# Replacements in a nanobody designed against peptide deformylase

The target, peptide deformylase from Actinomarinicola tropica: MLPAPVLSTRAEEVTAFGAESRALADDLLDTMRASAHSVGIAAPQIGVGLRAFALDVTGHKKADSCHGEVVLFNPEVVLATGRDVGREGCMSVPDLTGDVARRTHVVVRGLDPDGVERVLECNAFEARAVQHEIDHLDGHLFLDRVVAADRVFPRRVYR

The starting nanobody (VHH): EVQLVESGGGLVQAGDSLRLSCTASGRLSRLDIIAWFRQAPGKEREFVSVIAVGFSLADYADSVRGRFSISADSAKNTVYLQMNSLKPEDTAVYYCAVPKGPNSDRYEREDFYGHWGQGTQVTVSS

Structure prediction before any mutation:
């Protein structure tokens, strides 16, 4: 419940790709798949202070772009445009949601678990999700970005 | 290090069009961003447009939206600014620029850019 120090610290870049990076990717994917409602997870959320996240927005009603199941290392926003406010929550803050402004179109690049370059052009919900996960790598939670203090809400159960 | 050269400026009448070019020395990656700024006499430099080279993603200042169009030709290491329906208020020196480092989502801010061209003068007479 209390944020671990790793969640409030900028994560470090991954410099070597092999068995260890593949194992981290597997751990991220396993954690994401085990959650019924999670579309993404960042390494700091599983206690690892490295710049990696997993994401899969497949089937989400608000998704437009969708790259399927992706693990991205050392992600870097190339350009982000547009603005929209939307409700966010995450596993690390289980009791709260909030209204967060995000960019609606994002080009992000990074490396896959084998160190091969990936470039993702994301919009709508996928763009929101990617920015949410990159925030974790920078030591931020969605609560740091809510549009106003009175736009933080108790979490509701959605079906 | 990237060096940037602008060209295509000149004296035109209100309502005319011009196309500016920004040619980079060295390789443009399809992932680089290039921005245009302009500076009128006695004013601070202001954002005009930005493009992610290799993608269709671009943005514009409100004052030029709908009149200006930014594009890139990666094979020629060149970014273009097509300026239509020019107004006297568009009179300025136009500069292209690249960010100090990777990944700026604050692309409208002058202080995120570290490499600037020398500029090309655009003058729009009424």
């Amino acid at each position: 419940m209390l944020p671990a120090p790793v969640l409030s610290t900028r994560a470090e870049e991954v410099t070597a790709f092999g068995a260890e990076s593949r194992a981290l990717a597997d751990d991220l994917l396993d954690t994401m798949r085990a959650s019924a409602h999670s579309v993404g997870i960042a390494a700091p959320q599983i206690g690892v202070g490295l710049r990696a996240f997993a994401l899969d927005v497949t089937g989400h009603k608000k998704a437009d772009s969708c790259h399927g199941e992706v693990v991205l290392f050392n992600p870097e926003v190339v350009l982000a445009t547009g603005r929209d406010v939307g409700r966010e929550g995450c596993m690390s803050v289980p009791d709260l949601t909030g209204d967060v402004a995000r960019r609606t179109h994002v080009v992000v690049r990074g490396l896959d678990p084998d160190g091969v370059e990936r470039v993702l052009e994301c919009n709508a919900f996928e763009a929101r999700a990617v920015q949410h996960e990159i925030d974790h790598l920078d030591g931020h939670l969605f609560l740091d970005r809510v549009v106003a203090a009175d736009r933080v809400f108790p979490r509701r159960v959605y079906r | 290090e990237v060096q940037l050269v602008e060209s295509g400026g000149g004296l035109v009448q209100a309502g005319d069009s011009l196309r500016l070019s920004c040619t980079a020395s060295g390789r443009l990656s399809r992932l680089d961003i290039i921005a245009w700024f302009r500076q009128a006499p006695g004013k601070e430099r202001e954002f005009v447009s930005v493009i992610a080279v290799g993608f269709s993603l671009a943005d514009y200042a409100d004052s030029v939206r709908g009149r200006f169009s930014i594009s890139a030709d990666s094979a020629k290491n060149t970014v273009y600014l097509q300026m239509n329906s020019l107004k006297p208020e568009d009179t300025a020196v136009y500069y292209c620029a690249v960010p100090k480092g990777p990944n700026s989502d604050r692309y409208e801010r002058e202080d995120f850019y570290g490499h600037w061209g020398q500029g090309t003068q655009v003058t729009v007479s009424s």

The site lies on target strands that carry Glu76 to Thr81, His105 to Arg109 and Glu117 to Glu121, plus Arg103 in a loop. Numbering is sequential along each chain, with no antibody scheme. All structures, and all gains or losses in binding, are computed rather than measured. Each mutant is built on and compared with the baseline, the best design so far.

## L57Y and D105P

In the binder, CDR2's Leu57 lies against target Leu79, Thr81, His105 and Val107, and CDR3's Asp105 makes a backbone hydrogen bond to target Arg103. Predicted binding is greatly reduced, and no reliable complex emerges. Tyrosine may be too bulky, or proline may distort the loop.

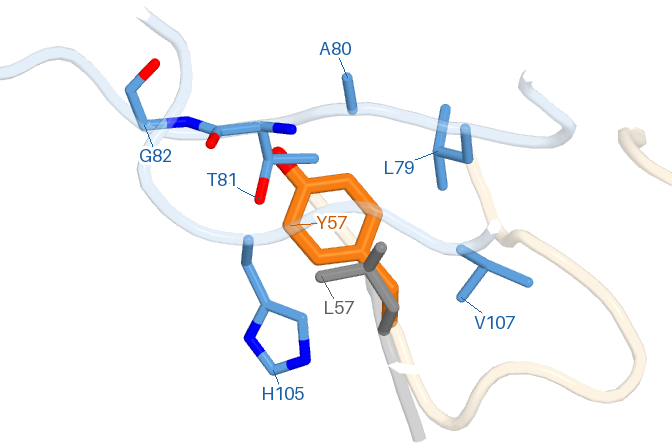
L57Y overlaid on the baseline pose near Leu79, Thr81, His105 and Val107, with the old side chain gray, the new one orange and target residues blue. These views use one predicted model apiece and draw its polar contacts as dashes; a bond that most other predictions lack is treated as absent in the text.

## I33L and V50Y

CDR1's Ile33 touches target Val78 and Leu79, and CDR2's Val50 also meets Leu79. The pair is predicted to be very harmful. With no dependable pose to inspect, crowding around Leu79 is only a guess.

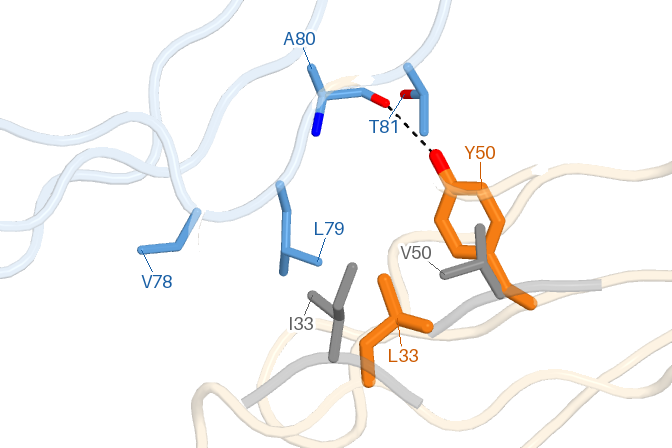
I33L and V50Y beside target residues Val78 to Thr81.

## L31M and L57W

CDR1's Leu31 rests on target Arg109 and Val119, while binder Leu57 covers the patch around target Leu79 and Val107. Predicted binding is sharply reduced, and the placement is uncertain. Another large ring at 57 suggests limited room, though methionine could contribute.

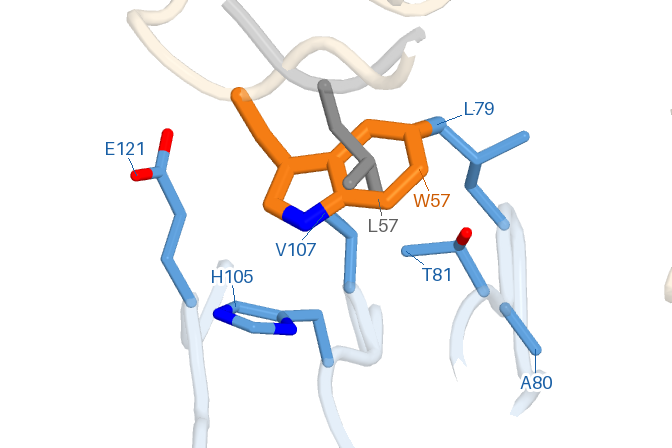
L57W among target Leu79, Thr81, His105 and Val107.

## I33M and S56N

Binder Ile33 sits on target Val78 and Leu79, and CDR2's Ser56 grazes target Glu121. These replacements are predicted to be strongly harmful. No convincing pose results, but isoleucine's branched shape may matter more than hydrophobicity alone.

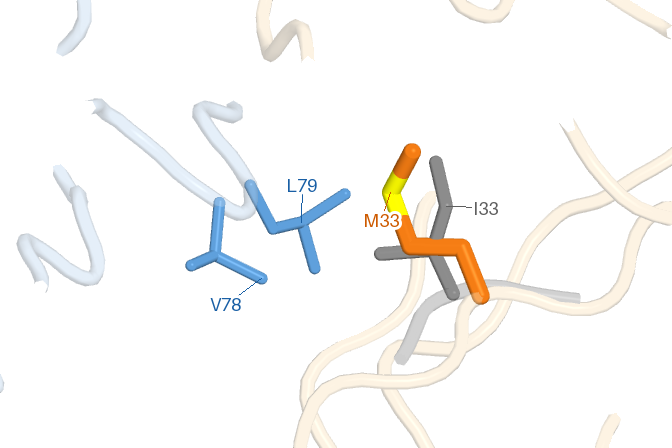
I33M next to target Val78 and Leu79.

## L31F and L57V

Binder Leu31 contacts target Arg109 and Val119, and binder Leu57 spans target Leu79, Thr81, His105 and Val107. Predicted binding is improved, so this mutant becomes the baseline.

Phe31 extends its reach to target Val78 and Glu117, Val57 keeps the old contacts except His105, and binder Arg30 gains a salt bridge to Glu117. Broader coverage by the ring or an easier fit for valine could be responsible.

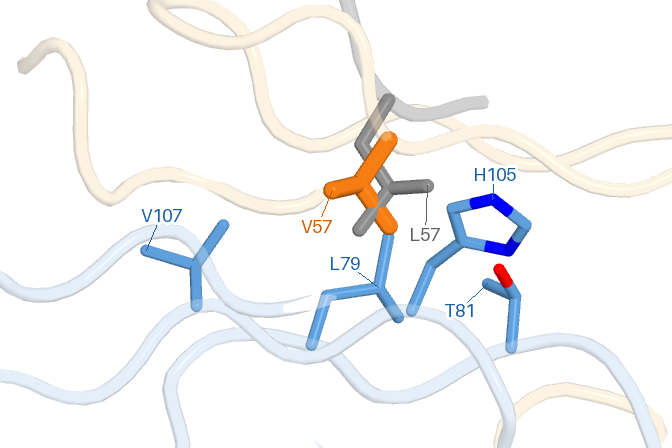
L57V with target Leu79, Thr81, His105 and Val107.

## F31L and S104G

Binder Phe31 covers target Val78, Arg109, Glu117 and Val119. CDR3's Ser104 hydrogen-bonds to the target's Val78 backbone and touches Leu79. With both replaced, predicted binding is reduced.

Leu31 reaches only Val119, Gly104 just skims the strand, and the Arg30 salt bridge and binder Asp105's bond to target Arg103 disappear. Glycine may leave the loop too loosely anchored.

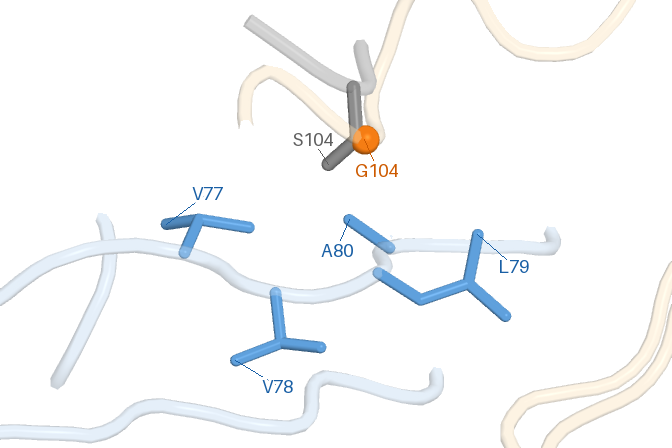
S104G along target residues Val77 to Ala80.

## F31P and A58P

Binder Phe31 lies across the target's Val78 and Val119 patch, and CDR2's Ala58 only brushes target Thr81. The prolines are predicted to be very harmful, leaving no trustworthy pose. Proline restricts the backbone and cannot donate a hydrogen bond, which could upset either loop.

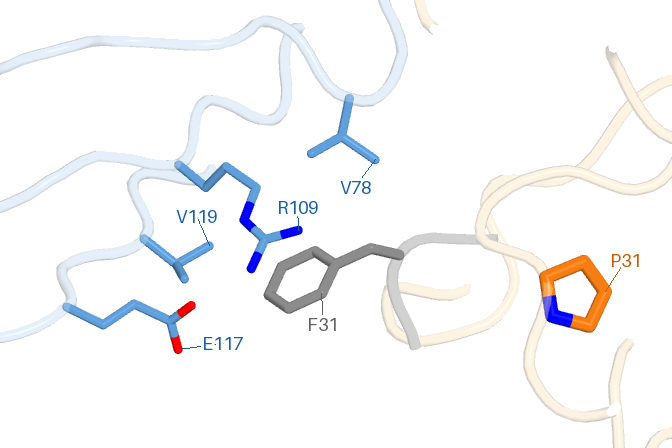
F31P overlaid on the baseline pose near target Val78, Arg109, Glu117 and Val119.

## F31N and V57L

Binder Phe31 contacts the patch around target Val119, and binder Val57 meets target Leu79, Thr81 and Val107. This combination is predicted to be harmful.

Leu57 adds target His105 and Val106, but Asn31 hardly reaches Val78, and binder Asp105 and Tyr107 let go of target Arg103. A small polar residue at 31 probably suits this partly hydrophobic surface poorly.

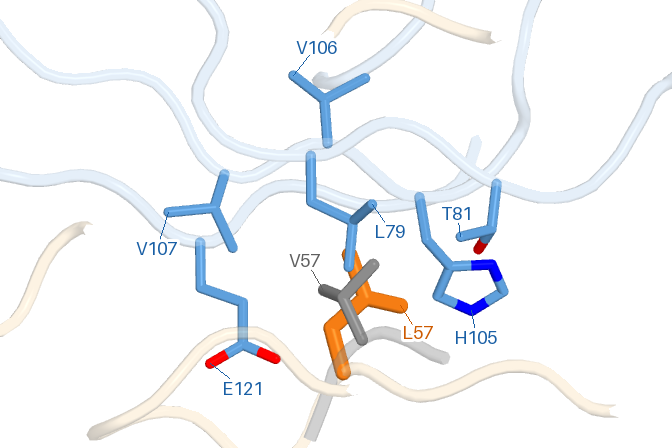
V57L amid target Leu79, Thr81 and His105 to Val107.

## F31Y, I33Y and S104M

Binder Phe31, Ile33 and Ser104 all contact target Val78, and the latter two also touch Leu79. Predicted binding is greatly reduced.

Tyr31 shifts onto Val78 and Leu79, Tyr33 bonds to the target's Ala80 backbone, and Met104 lies along that strand. Despite new hydrogen bonds, binder Val57 loses target Leu79 and Val107, and the Arg30 salt bridge breaks. The added bulk seems to displace the original packing.

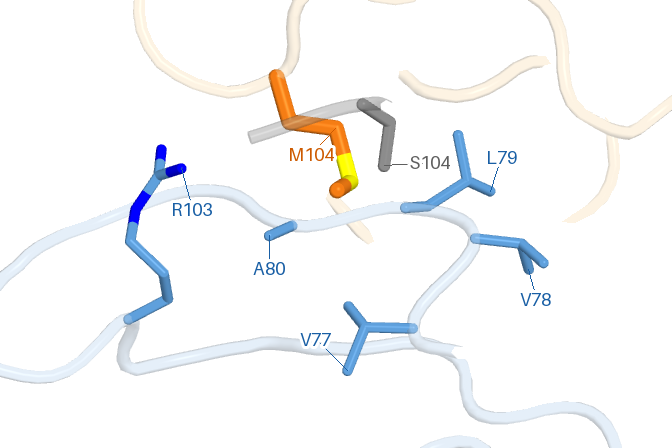
S104M beside target Val77 to Ala80 and Arg103.

## F31Y and D105I

Binder Phe31 rests on target Val78, Arg109, Glu117 and Val119, while binder Asp105 bonds through its backbone to target Arg103. The mutant's predicted binding is much reduced.

Neither new residue holds a lasting contact. Binder Asp32 pairs with target Arg109, the Arg30 salt bridge goes, and binder Tyr107 leaves target Thr81. The nanobody appears to shift, perhaps because tyrosine's hydroxyl fits poorly where phenylalanine sat.

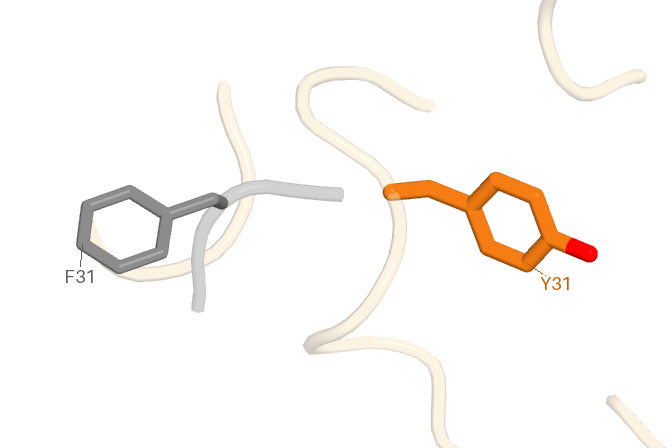
F31Y with the old binder overlaid on the new pose and no target residue near enough to draw.

## F31L, S56T and N103V

Binder Phe31 covers the target's Val119 patch, Ser56 grazes target Glu121, and CDR3's Asn103 has no stable partner in this baseline. Predicted binding is essentially unchanged, and the baseline stays.

Leu31 keeps target Arg109 and Val119, and Val103 only brushes target Val78. Thr56 and the Val57 backbone hydrogen-bond to Glu121, which may offset the lost Arg30 salt bridge and thinner packing at 31.

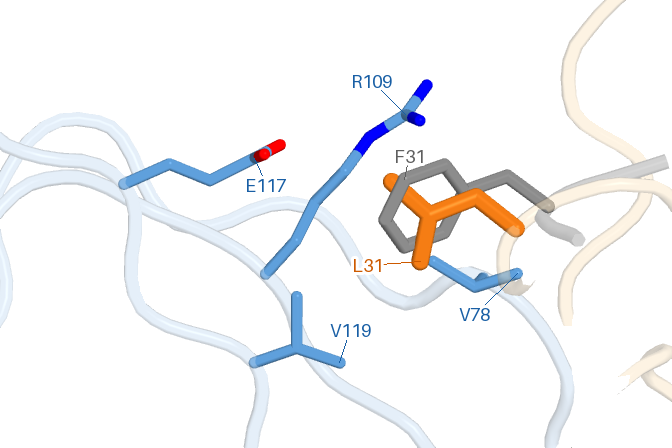
F31L facing target Val78, Arg109, Glu117 and Val119.

## D59Y and S104I

CDR2's Asp59 touches target Thr81, and binder Ser104 bonds to the target's Val78 backbone. Replacing both is predicted to be severely harmful. No credible complex forms, possibly because larger side chains keep the loops off the strand.

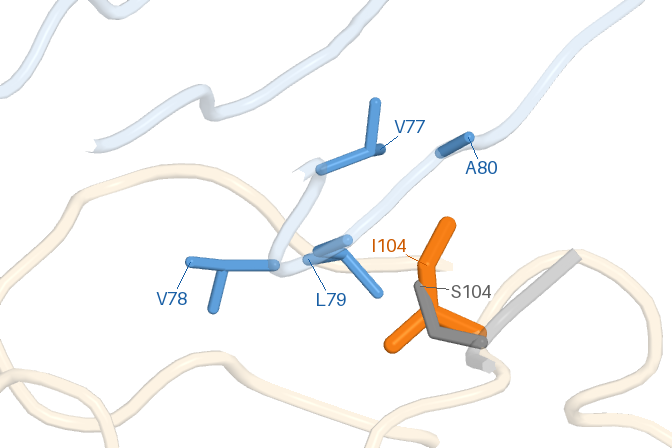
S104I near target residues Val77 to Ala80.

## S56T and P99S

Binder Ser56 is in faint contact with target Glu121, and CDR3's Pro99 has no consistent target contact. The pair is predicted to be helpful and is carried forward.

Thr56 bonds to Glu121 through backbone and side chain, while the backbones of binder Val57 and Ala58 bond to target Glu121 and Thr81. Some contact with target Arg103 is lost. Threonine's branching may steady CDR2 against the strand, though Ser99, still off the interface, could help indirectly.

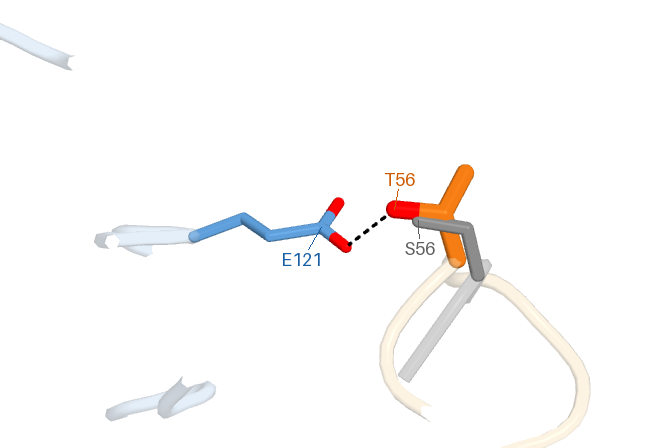
S56T next to target Glu121.

## F31L, A58K and N103V

Binder Phe31 covers the target's Val119 patch, Ala58 makes a backbone bond to target Thr81, and Asn103 skims target Val77 and Val78. Predicted binding is improved, making this the baseline.

Val103 forms a backbone-to-backbone bond with Val78, and Lys58 keeps the Thr81 bond. Leu31 touches only Val119, where binder Arg30 also settles after losing its salt bridge. Valine's preference for extended backbones may aid strand pairing. However, F31L and N103V were part of a neutral mutant earlier, so Lys58 or Ser99 may matter too.

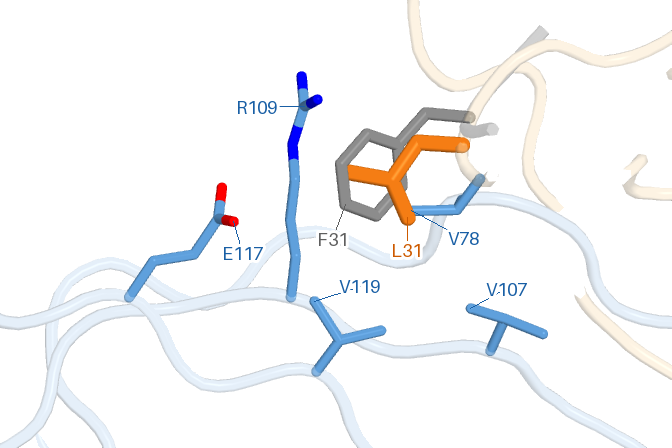
F31L with target Val78, Val107, Arg109, Glu117 and Val119.

## A52D and Y107E

CDR2's Ala52 and CDR3's Tyr107 both touch target Leu79, and the tyrosine also contacts target Thr81 and bonds to Arg103. Predicted binding is drastically reduced, with no reliable pose. Burying carboxylates against a leucine is probably costly.

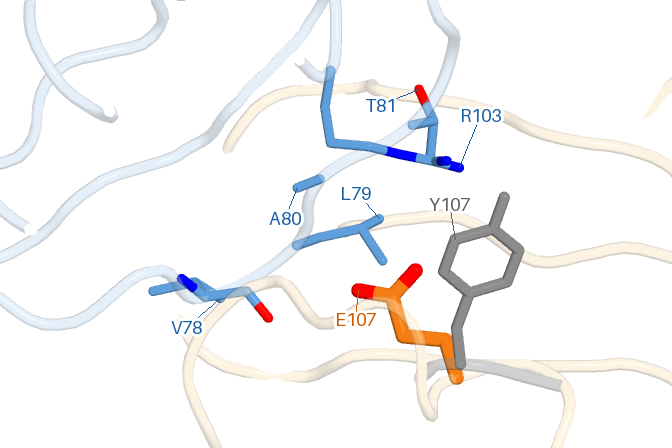
Y107E overlaid on the baseline pose near target Val78 to Thr81 and Arg103.

## What this target wants from a binder

The best design carries S56T, L57V, A58K, P99S and N103V, with Leu31 restored. Its modelled interface is confident, and its predicted binding is greatly improved over the start.

Final sequence: EVQLVESGGGLVQAGDSLRLSCTASGRLSRLDIIAWFRQAPGKEREFVSVIAVGFTVKDYADSVRGRFSISADSAKNTVYLQMNSLKPEDTAVYYCAVSKGPVSDRYEREDFYGHWGQGTQVTVSS

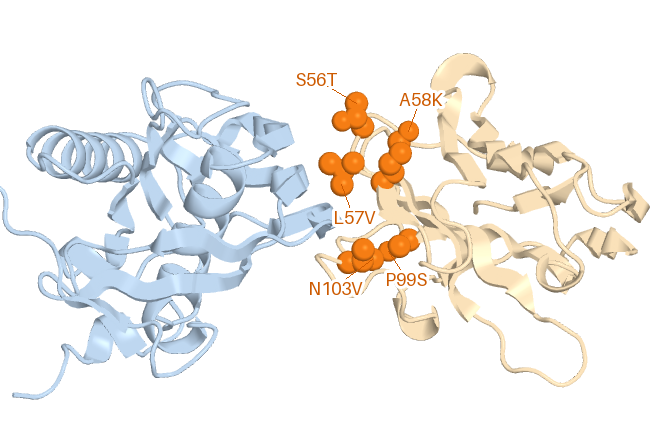
The final complex, with the target pale blue, the binder pale orange and side chains that differ from the start as orange spheres.

The predictions favor close hydrophobic packing on target Val78, Leu79 and Val107, supplied by binder Ile33, Val50, Ala52, Phe55, Val57 and Tyr107. Binder position 31 suits leucine or phenylalanine against target Val119, and the Arg30 salt bridge appears dispensable.

They also favor hydrogen bonds along the strands: binder Thr56 and Val57 to target Glu121, Lys58 to Thr81, and Val103 and a small Ser104 to the target backbone between Val77 and Ala80.

They disfavor large rings at binder positions 33, 50 and 57, acids facing target Leu79, prolines at 31, 58 or 105, and glycine or bulky residues at 104. Every mutant combines replacements, so these single-position preferences remain inferences.